How do you get a small helical protein to hold on to a patch of aromatic and aliphatic side chains, spread over β-strands and bordered by loops? It has to cover the greasy surface without stranding the polar groups mixed into it. Our target is a catechol 2,3-dioxygenase-like enzyme of the lactoylglutathione lyase family.

Here is its sequence: MIQRKLNTVFIPVVNLKESVDWYEKVLGFEIDPVQYNEIEELPVYTFQMGETSLTLEEEKGFIPPAYNVPICNFHTTQIEKVREDFHEKGVTIESGIITFPGFSYFNFRDVNGNLLMICTG

And here is our starting design, an 87-residue minibinder: SLEPVLQEFITRMKPLLAKYGLSTSRMDELEAETNAVADDDSLSAEEKLAEYQGIMMNVVMAGYYASRDNPDMRKEFEEIIEWGMQQ

In silico complex, binder last:
Amino acid sequence: MIQRKLNTVFIPVVNLKESVDWYEKVLGFEIDPVQYNEIEELPVYTFQMGETSLTLEEEKGFIPPAYNVPICNFHTTQIEKVREDFHEKGVTIESGIITFPGFSYFNFRDVNGNLLMICTG
Amino acid sequence: SLEPVLQEFITRMKPLLAKYGLSTSRMDELEAETNAVADDDSLSAEEKLAEYQGIMMNVVMAGYYASRDNPDMRKEFEEIIEWGMQQ
């Protein structure tokens, strides 16, 4: 029986350590010092996102497609503040905040060019 | 409310997909899901809104996927997005 639980979302990255540092600095994801201490020796790093894991996987030669799909989205209750913070940090933001009745989102690119989304829904 | 915007968004997506030779079957499924939520009297208004938000996200993601390799199609999809923002 498959449970209704998403275990892991994988994100391809060019340089693992640089990407982990970027995710911590920009998205505020907490660094696990034990796993981080081994980062030069492993091809993966995992952020715990509650019941789901976000795993960065090093892929030499990774090139993001020009017109790709957001891999996943991250939730916020303060989307305007998040977008302003990303702008100050030099994050590539794909649009202004797109607002429909009842939810808002914007797309951005991580340090590898992966397309991701911040949303309120 | 979100339901009329969602219904019209789906309606606009179908001719876009067809213009570029793509199946509309995903939009037909999302339309059916929207109608099922609207018709479900066991859901509160708040519960229906949450369901419509999820369906709208699926419609938006389908549009990004369908237009992932076609800049002309992406531009037309983004015009539907812009229409939705004005509602």
């Amino acid at each position: 029986m498959i449970q209704r639980k998403l275990n892991t979302v994988f994100i391809p990255v060019v340089n693992l350590k640089e990407s982990v540092d970027w995710y911590e600095k920009v998205l505020g994801f907490e660094i696990d010092p034990v796993q981080y201490n081994e980062i030069e020796e492993l091809p993966v790093y995992t952020f715990q996102m509650g019941e789901t894991s976000l795993t960065l996987e090093e892929e030499k030669g990774f090139i993001p497609p020009a017109y790709n799909v957001p891999i996943c989205n991250f939730h916020t209750t303060q989307i305007e503040k998040v977008r302003e913070d990303f702008h100050e940090k030099g994050v590539t933001i794909e649009s202004g905040i797109i607002t429909f009745p009842g939810f808002s989102y914007f797309n951005f690119r991580d340090v590898n060019g992966n397309l991701l989304m911040i949303c309120t829904g | 409310s979100l339901e009329p915007v969602l219904q019209e968004f789906i309606t606009r997506m179908k001719p876009l997909l067809a213009k570029y030779g793509l199946s509309t079957s995903r939009m037909d499924e999302l339309e059916a899901e929207t109608n099922a939520v609207a018709d479900d009297d066991s859901l509160s208004a708040e519960e229906k809104l949450a369901e419509y938000q999820g369906i709208m996200m699926n419609v938006v993601m389908a549009g990004y996927y369908a237009s992932r390799d076609n800049p002309d199609m992406r531009k037309e999809f983004e015009e539907i997005i812009e229409w939705g923002m004005q509602q």

Every structure and binding outcome here is a computer prediction, not a measurement.

The binder lays helix 3 across the target's Phe100, Phe103, Tyr105 and Pro70. Helix 1 meets target Phe100 and Pro101, and helix 4 reaches target Ile98. Each variant makes two edits to the best binder so far, which we call the reference.

## Variant 1

We begin with p.Gln53Arg and p.Met85Gln. Binder Gln53, in helix 3, hydrogen-bonds to the backbone of target Gly102, while Met85, in helix 4, rests on target Ile98.

The predicted effect on binding is favorable, and this becomes the reference. Arg53 lies against target Phe103 and Gly121. Gln85 keeps the Ile98 contact and adds a hydrogen bond to the backbone of target Thr99. Both side chains pair a nonpolar stem with a polar tip, which may suit the margin of this patch, though we cannot divide the credit.

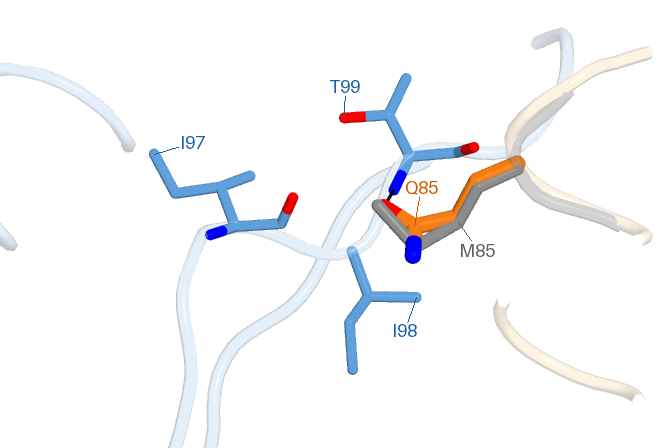
Here is p.Met85Gln, old side chain gray and new orange, with target Ile97, Ile98 and Thr99 in blue. In every panel, a dashed line is a polar contact in that particular model; a bond that most other predictions lack is treated as absent in the text.

## Variant 2

Next come p.Met57Ser and p.Tyr64Glu, both in helix 3. Met57 touches target Phe103 and Met117. Tyr64 sits against target Pro70 and Tyr105 and hydrogen-bonds to Tyr105 and Asn107.

The pair weakens predicted binding, and the binder can no longer be placed reliably. A plausible cause is trading a well-connected ring for a charge on a largely nonpolar surface, although the serine may contribute.

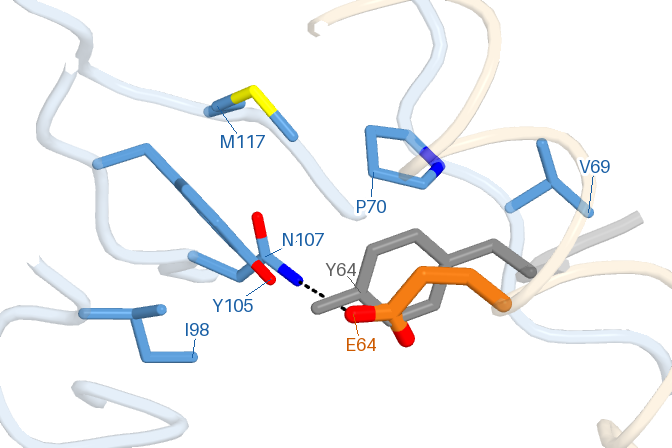
We see p.Tyr64Glu among target Val69, Pro70, Ile98, Tyr105, Asn107 and Met117.

## Variant 3

Now take p.Tyr65Trp and p.Asp69Asn. Binder Tyr65, in helix 3, leans on target Val69, and binder Asp69, in the following loop, grazes target Tyr67.

The computed verdict is roughly neutral, so the reference stays. Trp65 still meets target Val69, and Asn69 settles against target Tyr67. The larger ring finds no new partner, perhaps explaining why it adds little.

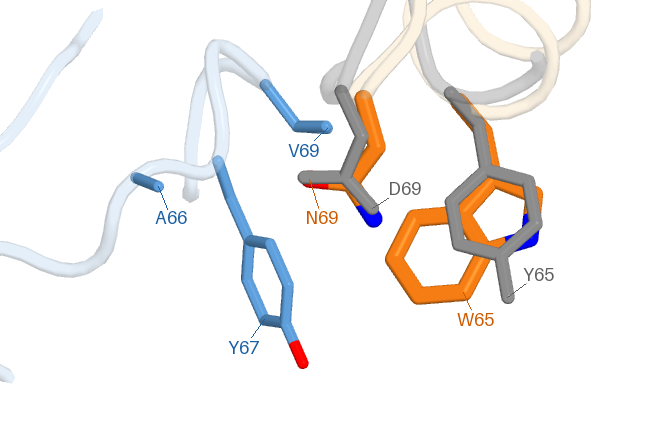
The edits p.Tyr65Trp and p.Asp69Asn appear with target Ala66, Tyr67 and Val69.

## Variant 4

What about p.Asp69Pro with p.Arg74Tyr? Both original residues brush target Tyr67, and Arg74, in helix 4, also brushes target Asn68.

This binder is predicted to rank far below the reference, and it has no dependable bound arrangement. Proline may strain the loop, or the arginine may matter more than its light contacts suggest.

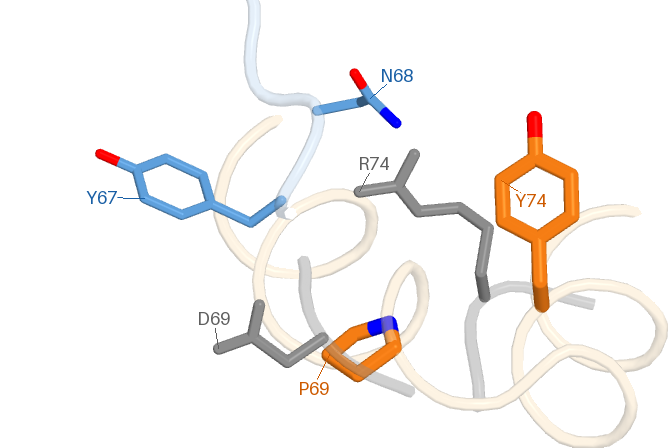
Target Tyr67 and Asn68 are drawn beside p.Arg74Tyr and p.Asp69Pro.

## Variant 5

Here we pair p.Val5Lys with p.Arg74Glu. Val5, in helix 1, sits against target Pro101, and Arg74 skims target Tyr67 and Asn68.

The modelled effect is strongly unfavorable, and no convincing complex emerges. One edit puts a charge at a nonpolar contact and the other reverses a charge, so either could be responsible.

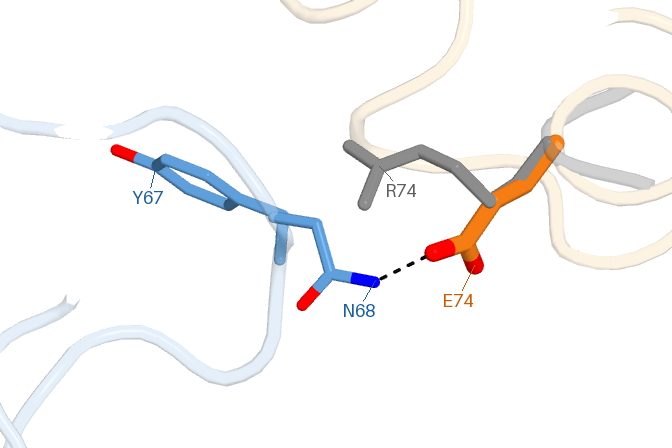
This view shows p.Arg74Glu with target Tyr67 and Asn68.

## Variant 6

Consider p.Arg53Lys with p.Asp69Asn. Arg53 lies along target Phe103 and Gly121, while Asp69 just reaches target Tyr67.

Predicted binding is essentially unchanged, and we keep the reference. Lys53 contacts target Gly102 and Gly121 and hydrogen-bonds to the Gly102 backbone. Asn69 has no lasting partner this time. One long, positive side chain can apparently stand in for another at position 53.

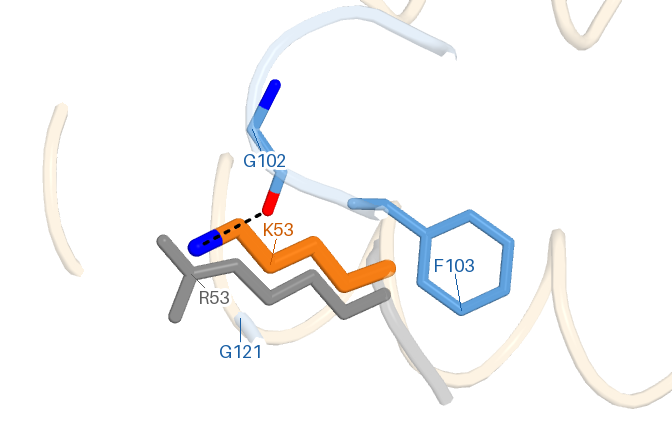
Here p.Arg53Lys is shown with target Gly102, Phe103 and Gly121.

## Variant 7

The edits are p.Met61Leu and p.Arg68Phe. Met61, in helix 3, touches target Pro70, and Arg68, in the binder's loop, touches target Val69.

The prediction is that they destabilize binding. Leu61 keeps the Pro70 contact, whereas Phe68 meets target Tyr67 instead of Val69. That shift may be the cost, but the leucine's branched shape is also a suspect.

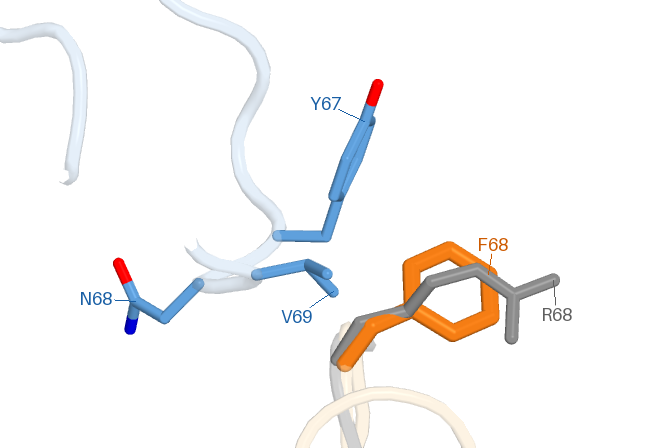
We see p.Arg68Phe beside target Tyr67, Asn68 and Val69.

## Variant 8

Now p.Arg68Phe comes with p.Asn70Met. Arg68 starts on target Val69, and its loop neighbor Asn70 has no regular contact with the target.

The expected binding falls below that of the reference. Phe68 again moves to target Tyr67, and Met70 finds no steady partner. Two losses sharing one edit point toward the phenylalanine, though we have not seen it alone.

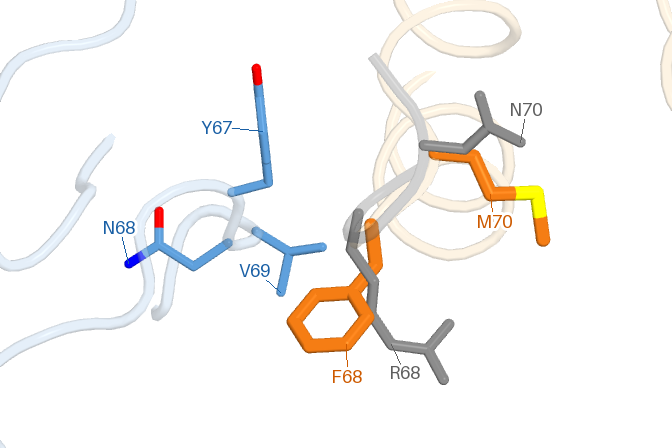
The edits p.Arg68Phe and p.Asn70Met appear with target Tyr67, Asn68 and Val69.

## Variant 9

We turn to p.Ser1Arg and p.Ile81Thr. Ser1, at the binder's tip, grazes target Pro101, and Ile81, in helix 4, presses on target Ile98.

The predicted effect is about nil, so neither is kept. Arg1 stays marginal, and Thr81 only skims target Ile98, Phe100 and Tyr105. Elsewhere, Arg53 leaves target Phe103 and Gln85 loses its bond to target Thr99. The contacts do not explain why these losses cost so little.

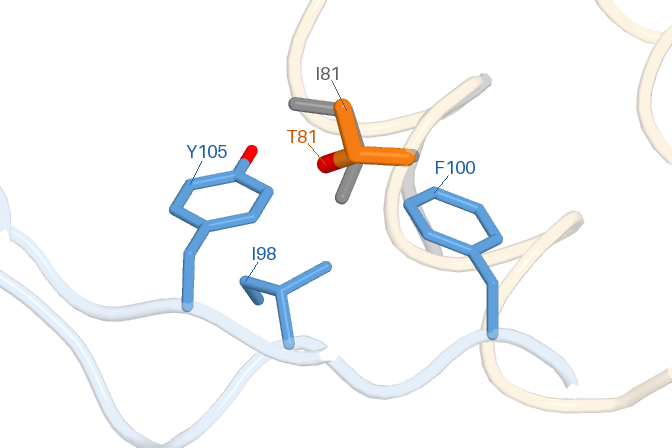
Target Ile98, Phe100 and Tyr105 are drawn around p.Ile81Thr.

## Variant 10

Next are p.Val5Ala and p.Arg53Trp. Val5 covers target Pro101, and Arg53 meets target Phe103 and Gly121.

Together they greatly weaken predicted binding, leaving the binder's placement uncertain. Alanine may be too short to cover the proline, or tryptophan too bulky for a spot that accepts flexible, polar side chains.

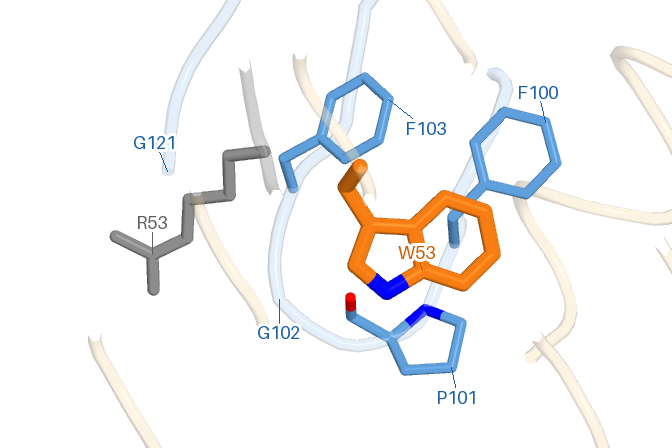
Here p.Arg53Trp is laid onto the reference's pose, with target Phe100, Pro101, Gly102, Phe103 and Gly121.

## Variant 11

Try p.Leu2Phe with p.Asn70Ser. Leu2, in helix 1, touches target Pro101, while binder Asn70 has no settled partner.

The computed verdict is about neutral, and the reference stands. Phe2 reaches target Phe100, Pro101 and Phe103, and Ser70 remains unengaged. So a wider spread of contacts need not improve the prediction.

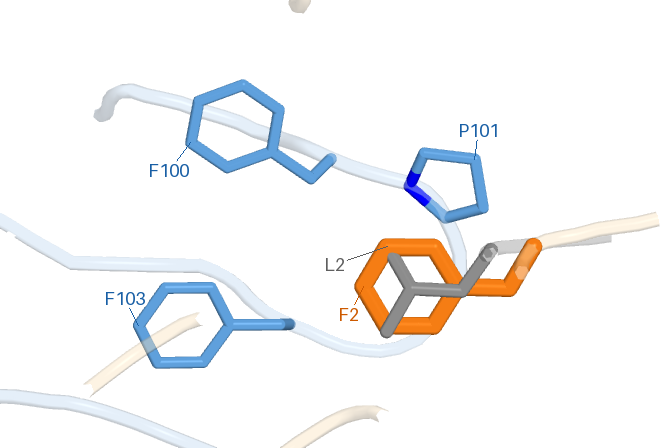
This view shows p.Leu2Phe with target Phe100, Pro101 and Phe103.

## Variant 12

Now we have p.Met61Ile and p.Gln85Val. Met61 rests on target Pro70. Gln85 touches target Ile98 and bonds to the backbone of Thr99.

Predicted binding drops far below the reference, with no trustworthy complex to inspect. Both new residues are β-branched, which helices tend to disfavor. Both also have less reach, and valine's side chain cannot hydrogen-bond. Any of these could contribute.

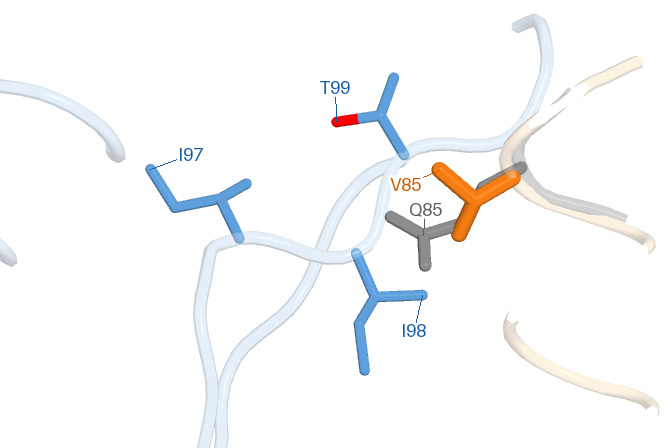
We see p.Gln85Val beside target Ile97, Ile98 and Thr99.

## Variant 13

Take p.Arg68Met with p.Gln85Arg. Arg68 contacts target Val69, and Gln85 engages target Ile98 and Thr99.

The expected effect on binding is very unfavorable, and the binder finds no clear position. Methionine removes a charge from the loop, while arginine may fit poorly where the smaller amide meets the target's backbone. We cannot separate the two.

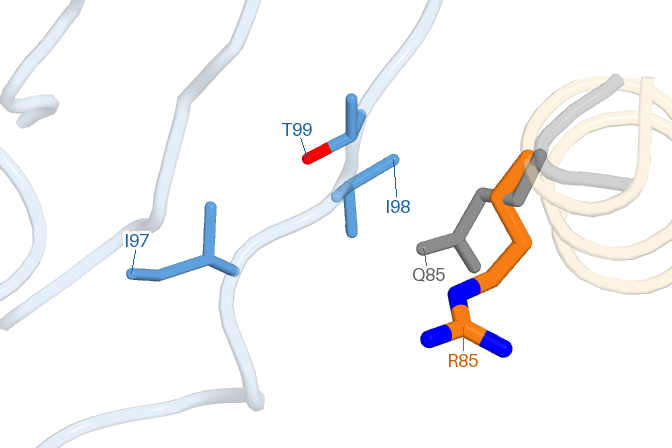
Target Ile97, Ile98 and Thr99 are shown with p.Gln85Arg.

## Variant 14

Here the edits are p.Arg68Pro and p.Ile81Val, replacing residues that touch target Val69 and Ile98, respectively.

They weaken modelled binding. Val81 holds on to target Ile98, but Pro68 contacts target Tyr67 in place of Val69. Since position 81 tolerates threonine, and every variant lacking Arg68 fares worse, the loop edit is the likelier cause.

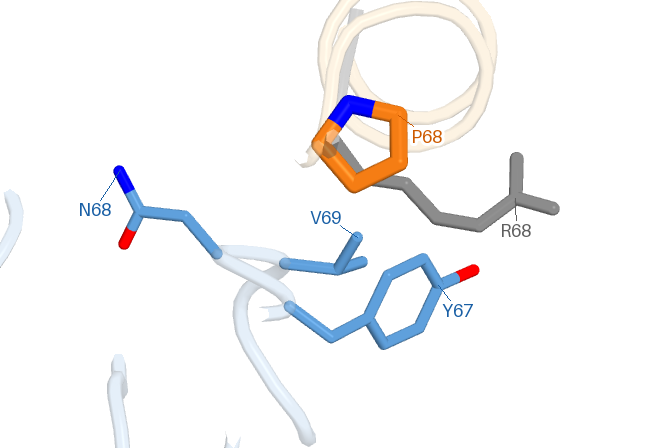
Here p.Arg68Pro appears with target Tyr67, Asn68 and Val69.

## Variant 15

Consider p.Gln7Arg and p.Met57Ala. Gln7, in helix 1, makes no sustained contact, while Met57 lies against target Phe103 and Met117.

The prediction is strongly stabilizing for binding, and this becomes the reference. Arg7 has no steady partner either, and Ala57 keeps only target Phe103. But look along helix 3: Met61 now reaches target Cys72 and Met117, and Tyr64 also gains Met117. Meanwhile, Gln85 loses its bond to target Thr99.

A smaller residue at 57 plausibly lets the helix seat more closely, though Arg7 could help indirectly. If so, the earlier loss with Ser57 may reflect its polarity or the accompanying p.Tyr64Glu.

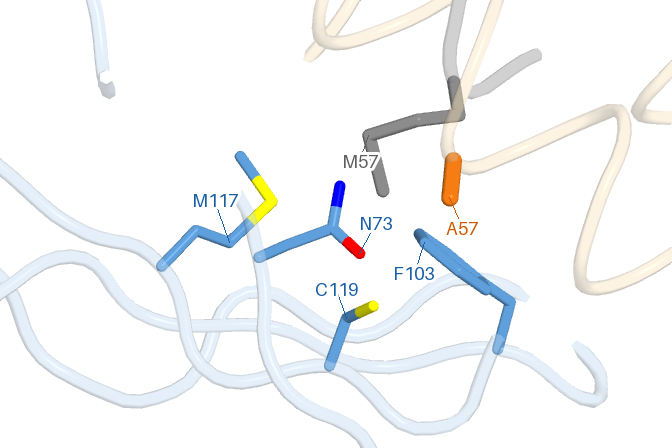
We see p.Met57Ala among target Asn73, Phe103, Met117 and Cys119.

## Variant 16

Now come p.Ala57Val and p.Asp69Met. Ala57 touches target Phe103, and Asp69 brushes target Tyr67.

This binder is predicted to rank alongside the reference, so neither edit is kept. Val57 adds target Cys119 and Met69 rests on target Tyr67, while Met61 loses target Cys72. The gains and the loss may cancel.

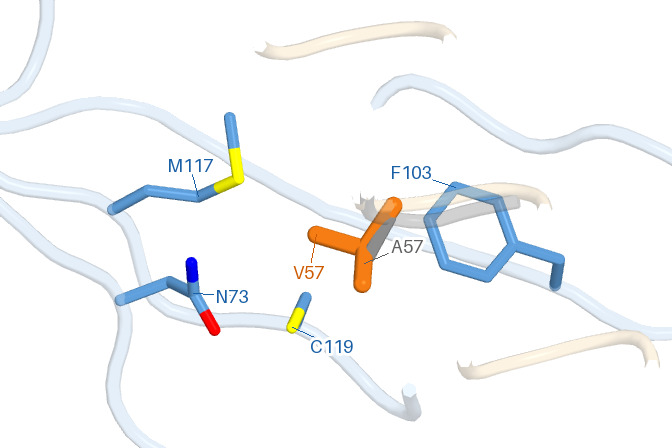
This view shows p.Ala57Val with target Asn73, Phe103, Met117 and Cys119.

## What this target wants

The best design is variant 15, which carries p.Gln7Arg, p.Gln53Arg, p.Met57Ala and p.Met85Gln. Its interface is modelled with confidence, and its predicted binding is far better than the start's.

Here is its sequence: SLEPVLREFITRMKPLLAKYGLSTSRMDELEAETNAVADDDSLSAEEKLAEYRGIMANVVMAGYYASRDNPDMRKEFEEIIEWGQQQ

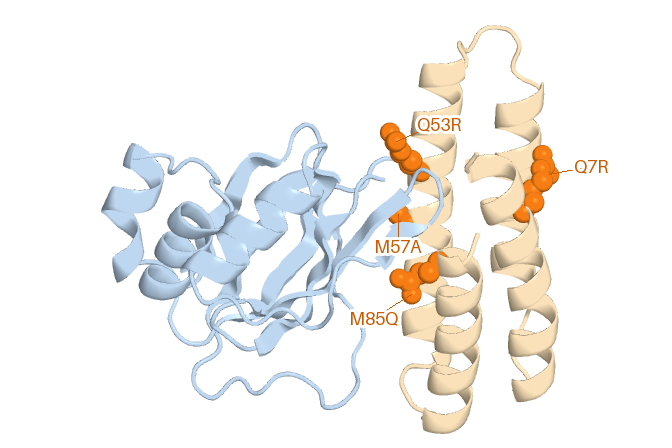
The whole final complex shows the target in pale blue, the binder in pale orange and the side chains changed from the start as orange spheres.

Because the edits come in pairs, our position-by-position lessons are inferences. The predictions favor an interface carried by helix 3, with a small nonpolar residue, alanine or valine, at 57 against target Phe103. They favor flexible Met61 and aromatic Tyr64 over target Pro70 and Met117, with the tyrosine hydrogen-bonding to target Tyr105 and Asn107. Binder Phe9, Met56 and Val60 add nonpolar contacts, but remain untested.

Around that core, they favor arginine or lysine at 53 near target Gly102, valine at 5 on target Pro101, and glutamine at 85 beside target Ile98. They also favor keeping Arg68 on target Val69, and Arg74, which in the final model hydrogen-bonds to the backbone of target Asn68. Binder positions 1, 2, 65 and 81 look more forgiving.

The changes to avoid are those that accompany predicted losses: replacing binder Val5, Arg68 or Arg74, or introducing tryptophan at 53, a branched side chain at 61, glutamate at 64, proline at 69, or valine or arginine at 85.